# Antibody Fv variants against a Kangiellaceae rhodanese domain protein

The target was a rhodanese domain protein from Kangiellaceae. The modelled site spanned two helical segments and adjoining loops, offering acidic side chains, hydrophobic patches and exposed backbone. All structures and binding effects described here were computed, not measured in a laboratory.

Target sequence: MSTFEWQESDQVQLISPEQLKQWASQQDAPLVIDVRNEDEHKTDKQQLKFVIDESLKNIPITEFGSHINQLDPDQPIVLVCQVGQKSFNAASLLIQADFSCVYSLHGGMEALKRSEE

Starting Fv: VH: EVQLVQSGAEVKKPGASVKVSCKASGYTFTKAIIHWVRQAPGQGLEWIGGIHPKSGGAKYRQKFQGRVTMTADTSTSTVYMELSSLRSEDTAVYYCARAPYQGGGGTINWAFDVWGQGTLVTVSS VL: DVQVTQSPSSLSASVGDRVTITCRSSQSRFSEIGGPYISWYLHKPGKAPQLLIYEASNRASGVPDRFSGSGSGTDFTLTISSLQPEDFATYYCMQDLLTPRTFGQGTKVEIK

Predicted starting complex, target first:
């Protein structure tokens, strides 16, 4: 019966795979953005099945900058990449653009896959 | 109709503080960032800072850090900007401006689409 | 901070002239981000600034079609195709993605 208690911050926050799964199941679930390329996203989309389709987007890092003004800066967002570095960098850009609640998945998809073992 | 209505002109002495209000109407107050911009006589536009009304989170230009505070009151749909330790160089017209946003694709533009009428702040001995 | 620089700082023109104003980002990070994060404003003494163009090329509601914007990356332009008497004003570009928001220095358009 745990609840993930997210908070607003002017810095990128880290989230674990278990915390992300918990948060994604809540009424206040975040938007989850996979910044990997389309092929990587498709390969691992099953691992993200706990995020409903309306709350999951794939915006490759090479296109990320041109989509920022289509996102709600007050909406909680979790960024995901393969190992957590690209998603942290993308999250840092959102913080610089005044987004109020931005997380990066610690350890990326690799950590998420390991948590399923 | 979307409007931002600011408080009236102020005359202050050096070292004092000023608090300018900006009352919003005609839109969902928490769905836009409110920014403050000033123009000193003979100068261009200068961004001061912005505040997220929902969270109350604010960011300021470095030169104002430590002298400016922005707050929001969602119950009255009003944003405040307080500038302390006033100097004669702070004489300017101060504007609030709205930057709308909305989740879910192509409708958010983040430009300053609606501006308050401006508040003249004069700092003199 | 991303600096945006306008050119020219002032110009003299006659009614009916075509006017072009440029806005350039000083930083490669702004060009690497991509996207159309430039807006254009008209400002007359004693009045609030007025949004003309958002996202580099879109006219704001109620703005006459003689105003157009273009550009991408680091280089952006505002064009007034046929200058009208009410267009004598100071024009500003602003980058509206990153904190701090930054304005160009302004371009004063004066009657010849």
């Amino acid at each position: 019966m745990s609840t993930f208690e997210w908070q607003e911050s002017d810095q990128v926050q880290l989230i674990s795979p278990e915390q992300l799964k918990q948060w994604a199941s809540q009424q206040d679930a975040p938007l989850v953005i996979d910044v990997r390329n389309e092929d990587e996203h498709k390969t691992d989309k099953q691992q993200l099945k706990f995020v409903i389709d309306e709350s999951l987007k794939n915006i490759p890092i090479t296109e990320f900058g041109s989509h920022i003004n289509q996102l709600d800066p007050d909406q909680p967002i979790v960024l995901v990449c393969q190992v957590g570095q690209k998603s942290f960098n993308a999250a840092s850009l959102l913080i610089q653009a005044d987004f109020s609640c931005v997380y990066s998945l610690h350890g990326g998809m690799e950590a998420l896959k390991r948590s399923e073992e | 109709e979307v409007q931002l209505v600011q408080s009236g002109a102020e005359v202050k002495k050096p070292g004092a503080s000023v608090k300018v209000s900006c009352k919003a109407s005609g839109y969902t107050f928490t769905k836009a960032i409110i920014h403050w911009v000033r123009q000193a006589p003979g100068q261009g536009l200068e961004w001061i800072g912005g505040i997220h009304p929902k969270s109350g989170g604010a960011k300021y230009r470095q030169k104002f850090q430590g002298r400016v505070t922005m707050t929001a009151d969602t119950s009255t749909s009003t944003v405040y900007m307080e500038l302390s330790s006033l100097r004669s160089e702070d004489t300017a017209v101060y504007y609030c401006a709205r930057a709308p946003y909305q989740g879910g694709g192509g409708t958010i533009n983040w430009a300053f689409d609606v501006w308050g009428q401006g508040t003249l702040v004069t700092v003199s001995s | 901070d991303v600096q945006v620089t306008q050119s020219p700082s002032s110009l003299s023109a006659s009614v009916g002239d075509r006017v072009t104003i440029t806005c350039r980002s000083s930083q490669s990070r702004f060009s690497e981000i991509g996207g159309p994060y430039i807006s254009w404003y008209l400002h007359k003494p004693g009045k609030a600034p007025q949004l003309l163009i958002y996202e580099a090329s879109n006219r704001a509601s109620g703005v006459p079609d003689r105003f157009s914007g273009s550009g991408s990356g680091t280089d952006f332009t505002l064009t007034i195709s046929s200058l009208q008497p009410e267009d004598f004003a100071t024009y500003y570009c602003m980058q509206d993605l990153l904190t701090p928001r930054t304005f160009g220095q302004g371009t004063k358009v004066e009657i010849k």

Residues are numbered sequentially along each chain, not by an antibody scheme. Binder residues are marked VH or VL, and all others belong to the target. Each design was built on and compared with the incumbent, the best design up to that point.

## The VL loops, CDR-H2 and CDR-H3

Introduced together into the starting Fv, VH Gln102 to Val and VL Arg101 to Glu were a predicted setback for binding. VL Arg101 had formed a salt bridge with target Asp98, whereas VH Gln102 only grazed Asp72. The variant could not be placed reliably on the target. Repulsion between the new glutamate and Asp98 was a plausible cause, although neither swap was tested alone.

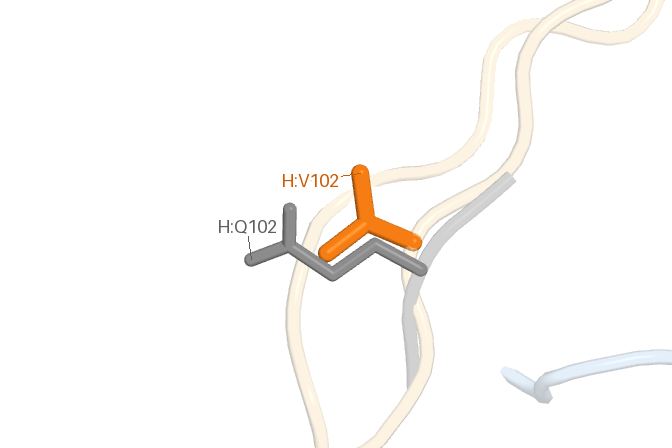
VH Gln102 to Val, with the old side chain gray and the new one orange; target residues, blue in other close-ups, were too distant to draw. Throughout, dashed lines are the polar contacts of just the one model drawn; a bond that most other predictions lack is treated as absent in the text.

The variant with VH Ser55 to Tyr and VL Leu97 to Tyr was predicted to bind less strongly. The serine had lightly touched target Glu8 and Ser100, and the leucine had packed against Ile68. No dependable binding geometry emerged, perhaps because one or both rings lacked room.

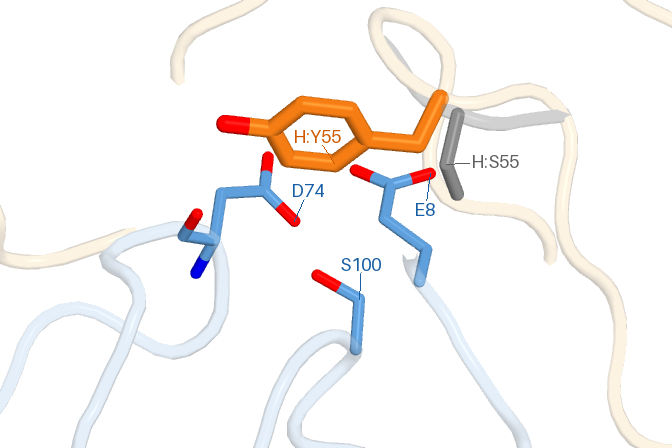
VH Ser55 to Tyr, overlaid on the incumbent's pose, with target Glu8, Asp74 and Ser100.

What VH Lys54 to Asn and VL Glu55 to Gln produced was essentially unaltered predicted binding. The lysine's packing on target Asp74 and the glutamate's hydrogen bond to Asn69 both dwindled to marginal contact, suggesting that neither contributed much. The swaps were not kept.

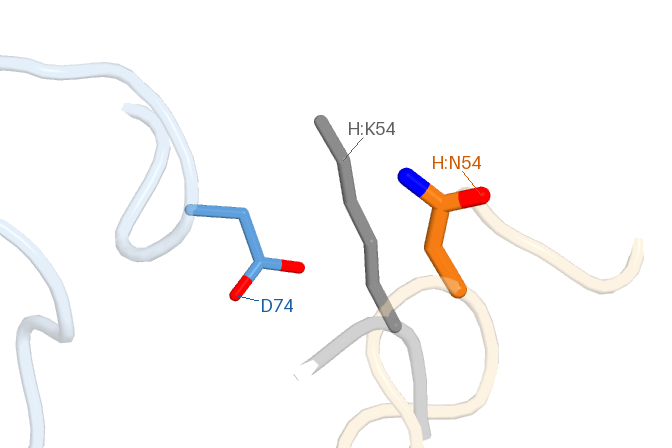
VH Lys54 to Asn beside target Asp74.

The pairing of VH Lys59 to Leu with VH Gly106 to Pro was computed to be affinity-reducing. The lysine had formed a salt bridge with target Asp98 and a hydrogen bond to the Ile95 backbone, neither possible for a leucine side chain. The glycine had no stable contact, but proline might have distorted CDR-H3. The variant's placement was uncertain.

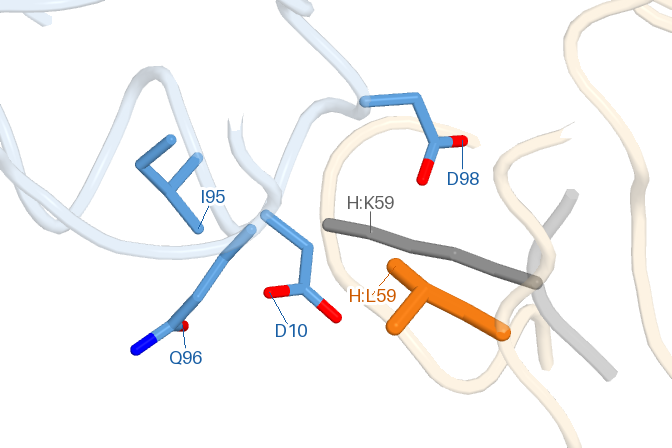
VH Lys59 to Leu with target Asp10, Ile95, Gln96 and Asp98.

In combination, VH Lys59 to Gly and VL Tyr37 to His were a modelled setback, with no reliable complex. This design removed the same lysine along with a tyrosine that had hydrogen-bonded to the backbone of target Gly65 and Ile68 and lain against Gly65 and Asn69. The shorter histidine may have been unable to reach that helix.

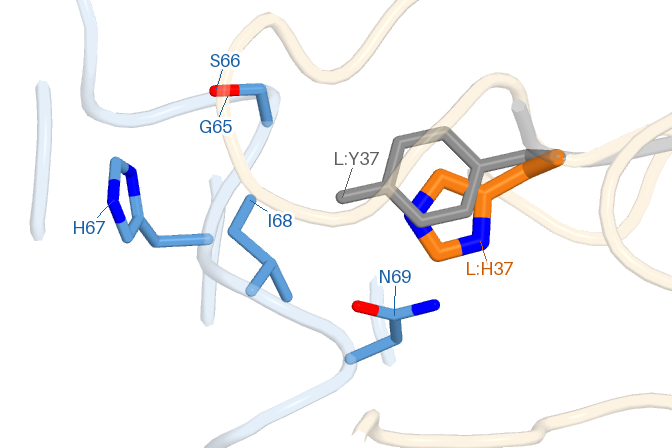
VL Tyr37 to His, overlaid on the incumbent's pose, with target Gly65 through Asn69.

The design carrying VL Leu97 to Phe and VL Leu98 to Lys was expected to bind less strongly. The leucines had rested on target Ile68 and Gln96, respectively, and their replacements left the binding mode unresolved. Both designs with an aromatic at VL 97 had thus lost ground, consistent with limited space, though each contained another swap.

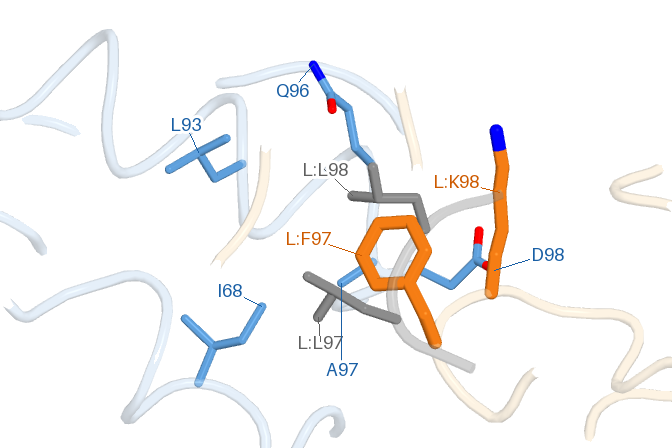
VL Leu97 to Phe and VL Leu98 to Lys with target Ile68, Leu93, Gln96, Ala97 and Asp98.

On its own, VL Tyr37 to Ala produced weaker predicted binding and no trustworthy pose. Alanine lacks both the ring that had covered target Gly65 and Asn69 and the hydroxyl available to the helix backbone, so the tyrosine appeared to be an anchor. The starting Fv remained the incumbent.

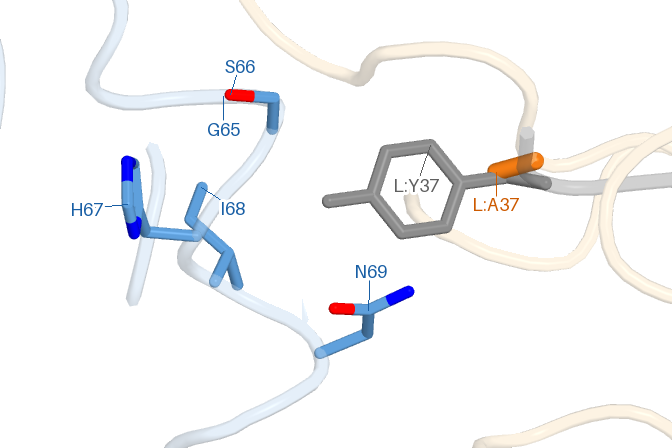
VL Tyr37 to Ala beside target Gly65 through Asn69.

## CDR-H3 and CDR-L3

The swap of VH Tyr101 to Lys was computed to be affinity-enhancing. Tyrosine had packed against target Pro73 and Asp74 and hydrogen-bonded to the latter. Lysine kept the Pro73 contact, formed a salt bridge with Asp74, and hydrogen-bonded to Ser100 and the Asp98 backbone. Elsewhere, VH His52 gained a hydrogen bond to Ser100, and VL Glu55 settled against Asn69. A flexible donor seemed to suit this acidic, polar patch, and the design became the incumbent.

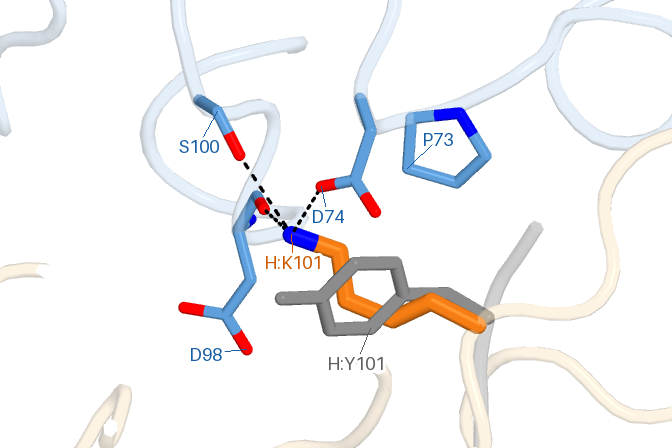
VH Tyr101 to Lys, with the earlier binder overlaid on the new pose, among target Pro73, Asp74, Asp98 and Ser100.

Introduced into that binder, VH Lys101 to His and VH Trp110 to Arg were a predicted improvement. Histidine gave up the salt bridge and the Ser100 bond, but packed on target Pro73 and Asp98 and retained the Asp98 backbone bond. Tryptophan had lain against Ile68, Asn69, Ala97 and Phe99; arginine exchanged that packing for a hydrogen bond to Asn69 while preserving one to the Ala97 backbone. VL Thr99 gained a bond to Asp98, but other contacts lapsed, and the balance did not clearly explain the gain. Both swaps were carried forward.

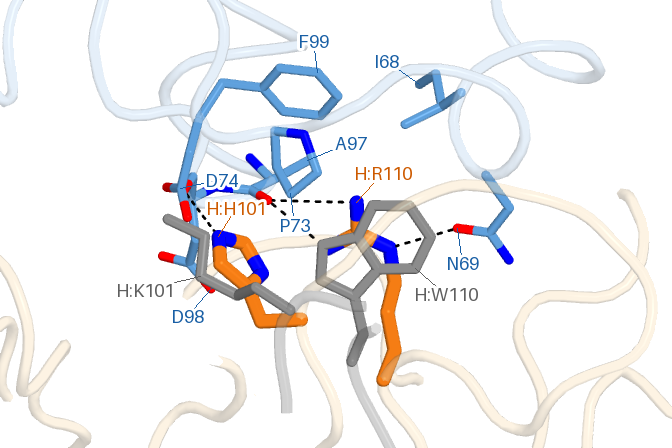
VH Trp110 to Arg and VH Lys101 to His with target Asn69, Pro73, Ala97, Asp98 and their neighbours.

The variant with VH Gln102 to Gly and VL Thr99 to Ser was predicted to bind less strongly. VH 102 made only glancing contact before and after. Serine kept the threonine's backbone-to-backbone bond with target Gln96 but lost the side-chain bonds to Asp98 and the Gln96 backbone, possibly because threonine's methyl group had oriented the hydroxyl. A bond to the Asn69 backbone also shifted from VH Gly104 to VH Asn109.

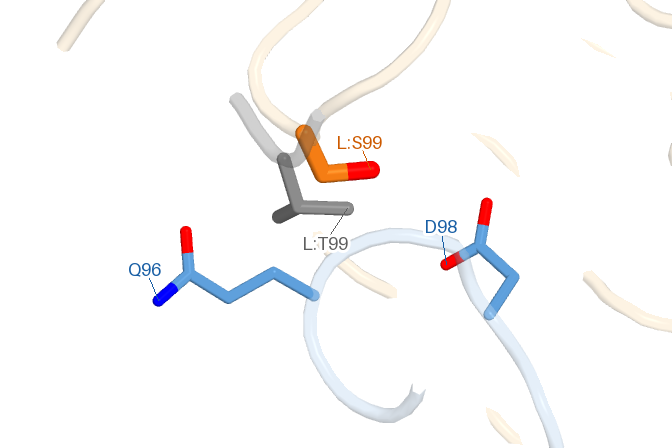
VL Thr99 to Ser with target Gln96 and Asp98.

## CDR-H2 and the CDR3 loops

What VH His52 to Asn and VH Gly57 to Ile produced was tighter modelled binding. Asparagine preserved the hydrogen bond to target Asp74, and isoleucine packed against Ser9 and Ser100, where glycine had made no lasting contact. VH Lys54 also gained packing on Asp74. The added buried surface was a likely contributor, although the swaps were not separated. This design became the incumbent.

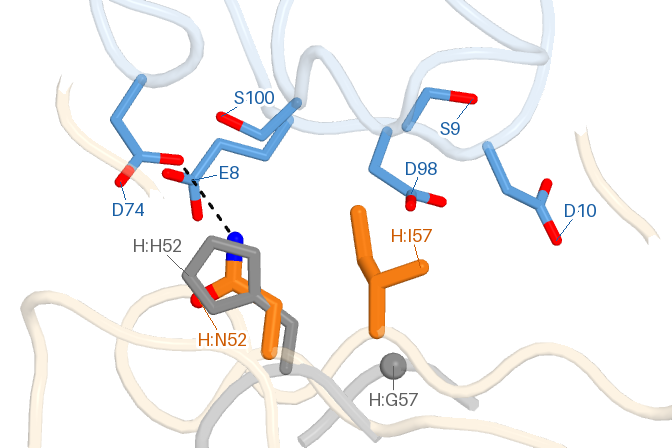
VH Gly57 to Ile and VH His52 to Asn with target Ser9, Asp74, Ser100 and nearby residues.

The pairing of VH Gly103 to Tyr with VH Gly104 to His was computed to be affinity-reducing. Where glycine had only skimmed the target, tyrosine packed along Gln70, Leu71 and Asp72 and bonded to the Gln70 backbone. Histidine, however, lost the backbone bond that VH Gly104 had made with Asn69. Despite new bonds from VH His101 and VH Ile108, VH Asn52 lost its Asp74 bond and VH Ile57 its Ser100 packing, suggesting a rearrangement that cost more than it returned.

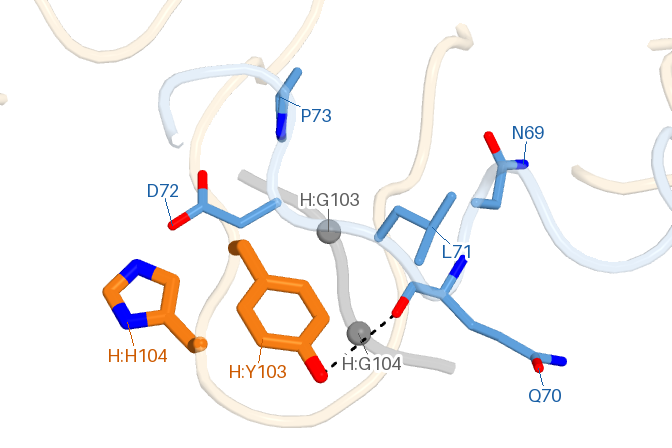
VH Gly103 to Tyr and VH Gly104 to His along target Asn69 through Pro73.

Introduced alone, VH Ile57 to Arg was a large predicted setback. Packing on target Ser9 and Ser100 gave way to a hydrogen bond with the Glu8 backbone. Although some contacts formed elsewhere, VH His101 released Asp98 and VH Gly104 lost its Asn69 bond. VH 57 appeared to favor compact hydrophobic bulk over a long, charged side chain.

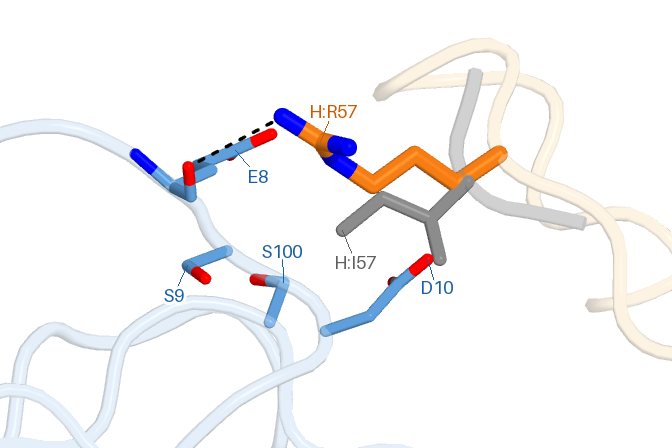
VH Ile57 to Arg with target Glu8, Ser9, Asp10 and Ser100.

The VL Leu98 to Asn variant was expected to bind less strongly. Leucine had packed against target Gln96, which asparagine scarcely reached, and neighbouring VL Leu97 lost its packing on Ala97. Nonpolar coverage of this helix end therefore seemed to matter.

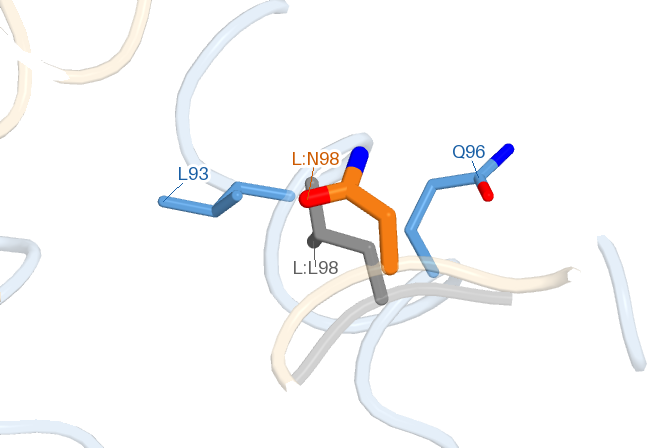
VL Leu98 to Asn with target Leu93 and Gln96.

Together, VH Gln102 to Asn and VH Arg110 to Leu produced much weaker predicted binding. VH 102 lost only a faint contact with target Pro73. Arginine had bonded to Asn69 and the Ala97 backbone and packed on Ala97, whereas leucine merely brushed Asn69. The bonds from VH His101 to Asp98 and VH Gly104 to Asn69 also disappeared, suggesting that arginine had helped seat the loop.

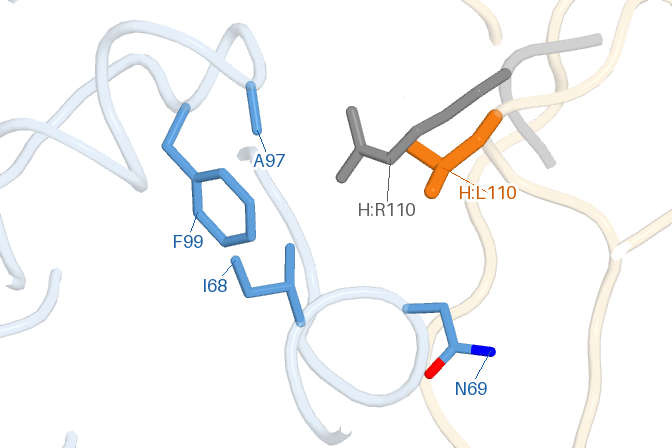
VH Arg110 to Leu with target Ile68, Asn69, Ala97 and Phe99.

The combination of VH Asn52 to Arg and VH Gln102 to Gly was computed to be affinity-reducing. Arginine replaced the hydrogen bond to target Asp74 with a salt bridge, bonded to the Asp98 backbone and packed on Ser100, while glycine lost the slight Pro73 contact. VH Lys54, VH His101 and VH Ile57 lost interactions with Asp74, Asp98 and Ser100, respectively, so arginine may simply have displaced its neighbours.

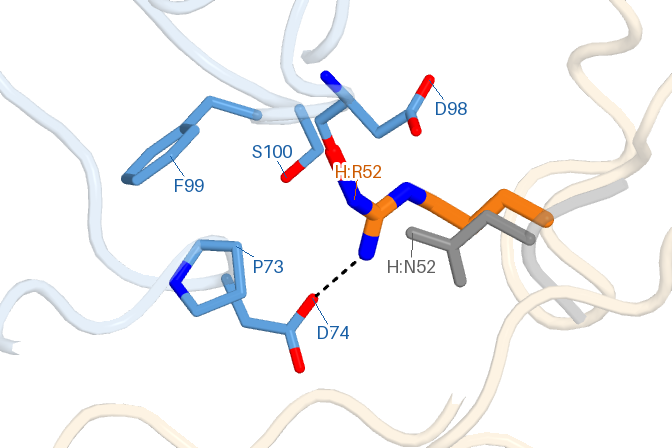
VH Asn52 to Arg with target Pro73, Asp74, Asp98, Phe99 and Ser100.

## The whole interface

The best design carried VH His52 to Asn, VH Gly57 to Ile, VH Tyr101 to His and VH Trp110 to Arg, with VL unchanged. It was predicted to bind far better than the starting Fv, and its interface was modelled with confidence.

Final Fv: VH: EVQLVQSGAEVKKPGASVKVSCKASGYTFTKAIIHWVRQAPGQGLEWIGGINPKSGIAKYRQKFQGRVTMTADTSTSTVYMELSSLRSEDTAVYYCARAPHQGGGGTINRAFDVWGQGTLVTVSS VL: DVQVTQSPSSLSASVGDRVTITCRSSQSRFSEIGGPYISWYLHKPGKAPQLLIYEASNRASGVPDRFSGSGSGTDFTLTISSLQPEDFATYYCMQDLLTPRTFGQGTKVEIK

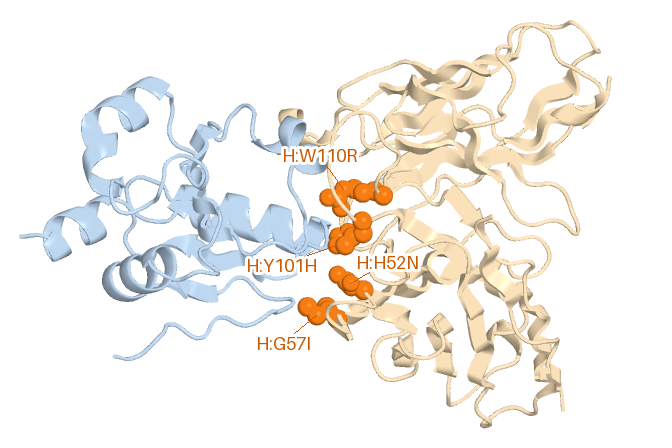
The final complex, with the target pale blue, the binder pale orange and side chains differing from the start as orange spheres.

The predictions favored a binder that surrounded target Asp98 with positive charge and hydrogen-bond donors, here VH Lys59, VL Arg101, VL Thr99 and VH His101. Along the Gly65 to Asn69 helix, they favored tyrosine at VL 37, glycine at VH 104 and a long donor at VH 110 bridging Asn69 and Ala97. Aliphatic side chains suited VH 57, against Ser9 and Ser100, and VL 97 and VL 98, against Ile68, Ala97 and Gln96. A modest polar residue at VH 52 sufficed for Asp74.

Single swaps argued most directly against truncating VL Tyr37, placing arginine at VH 57 or placing asparagine at VL 98. With less certain attribution, paired swaps disfavored an acid facing Asp98, aromatics at VL 97, leucine at VH 110, and larger side chains whose new contacts came at their neighbours' expense.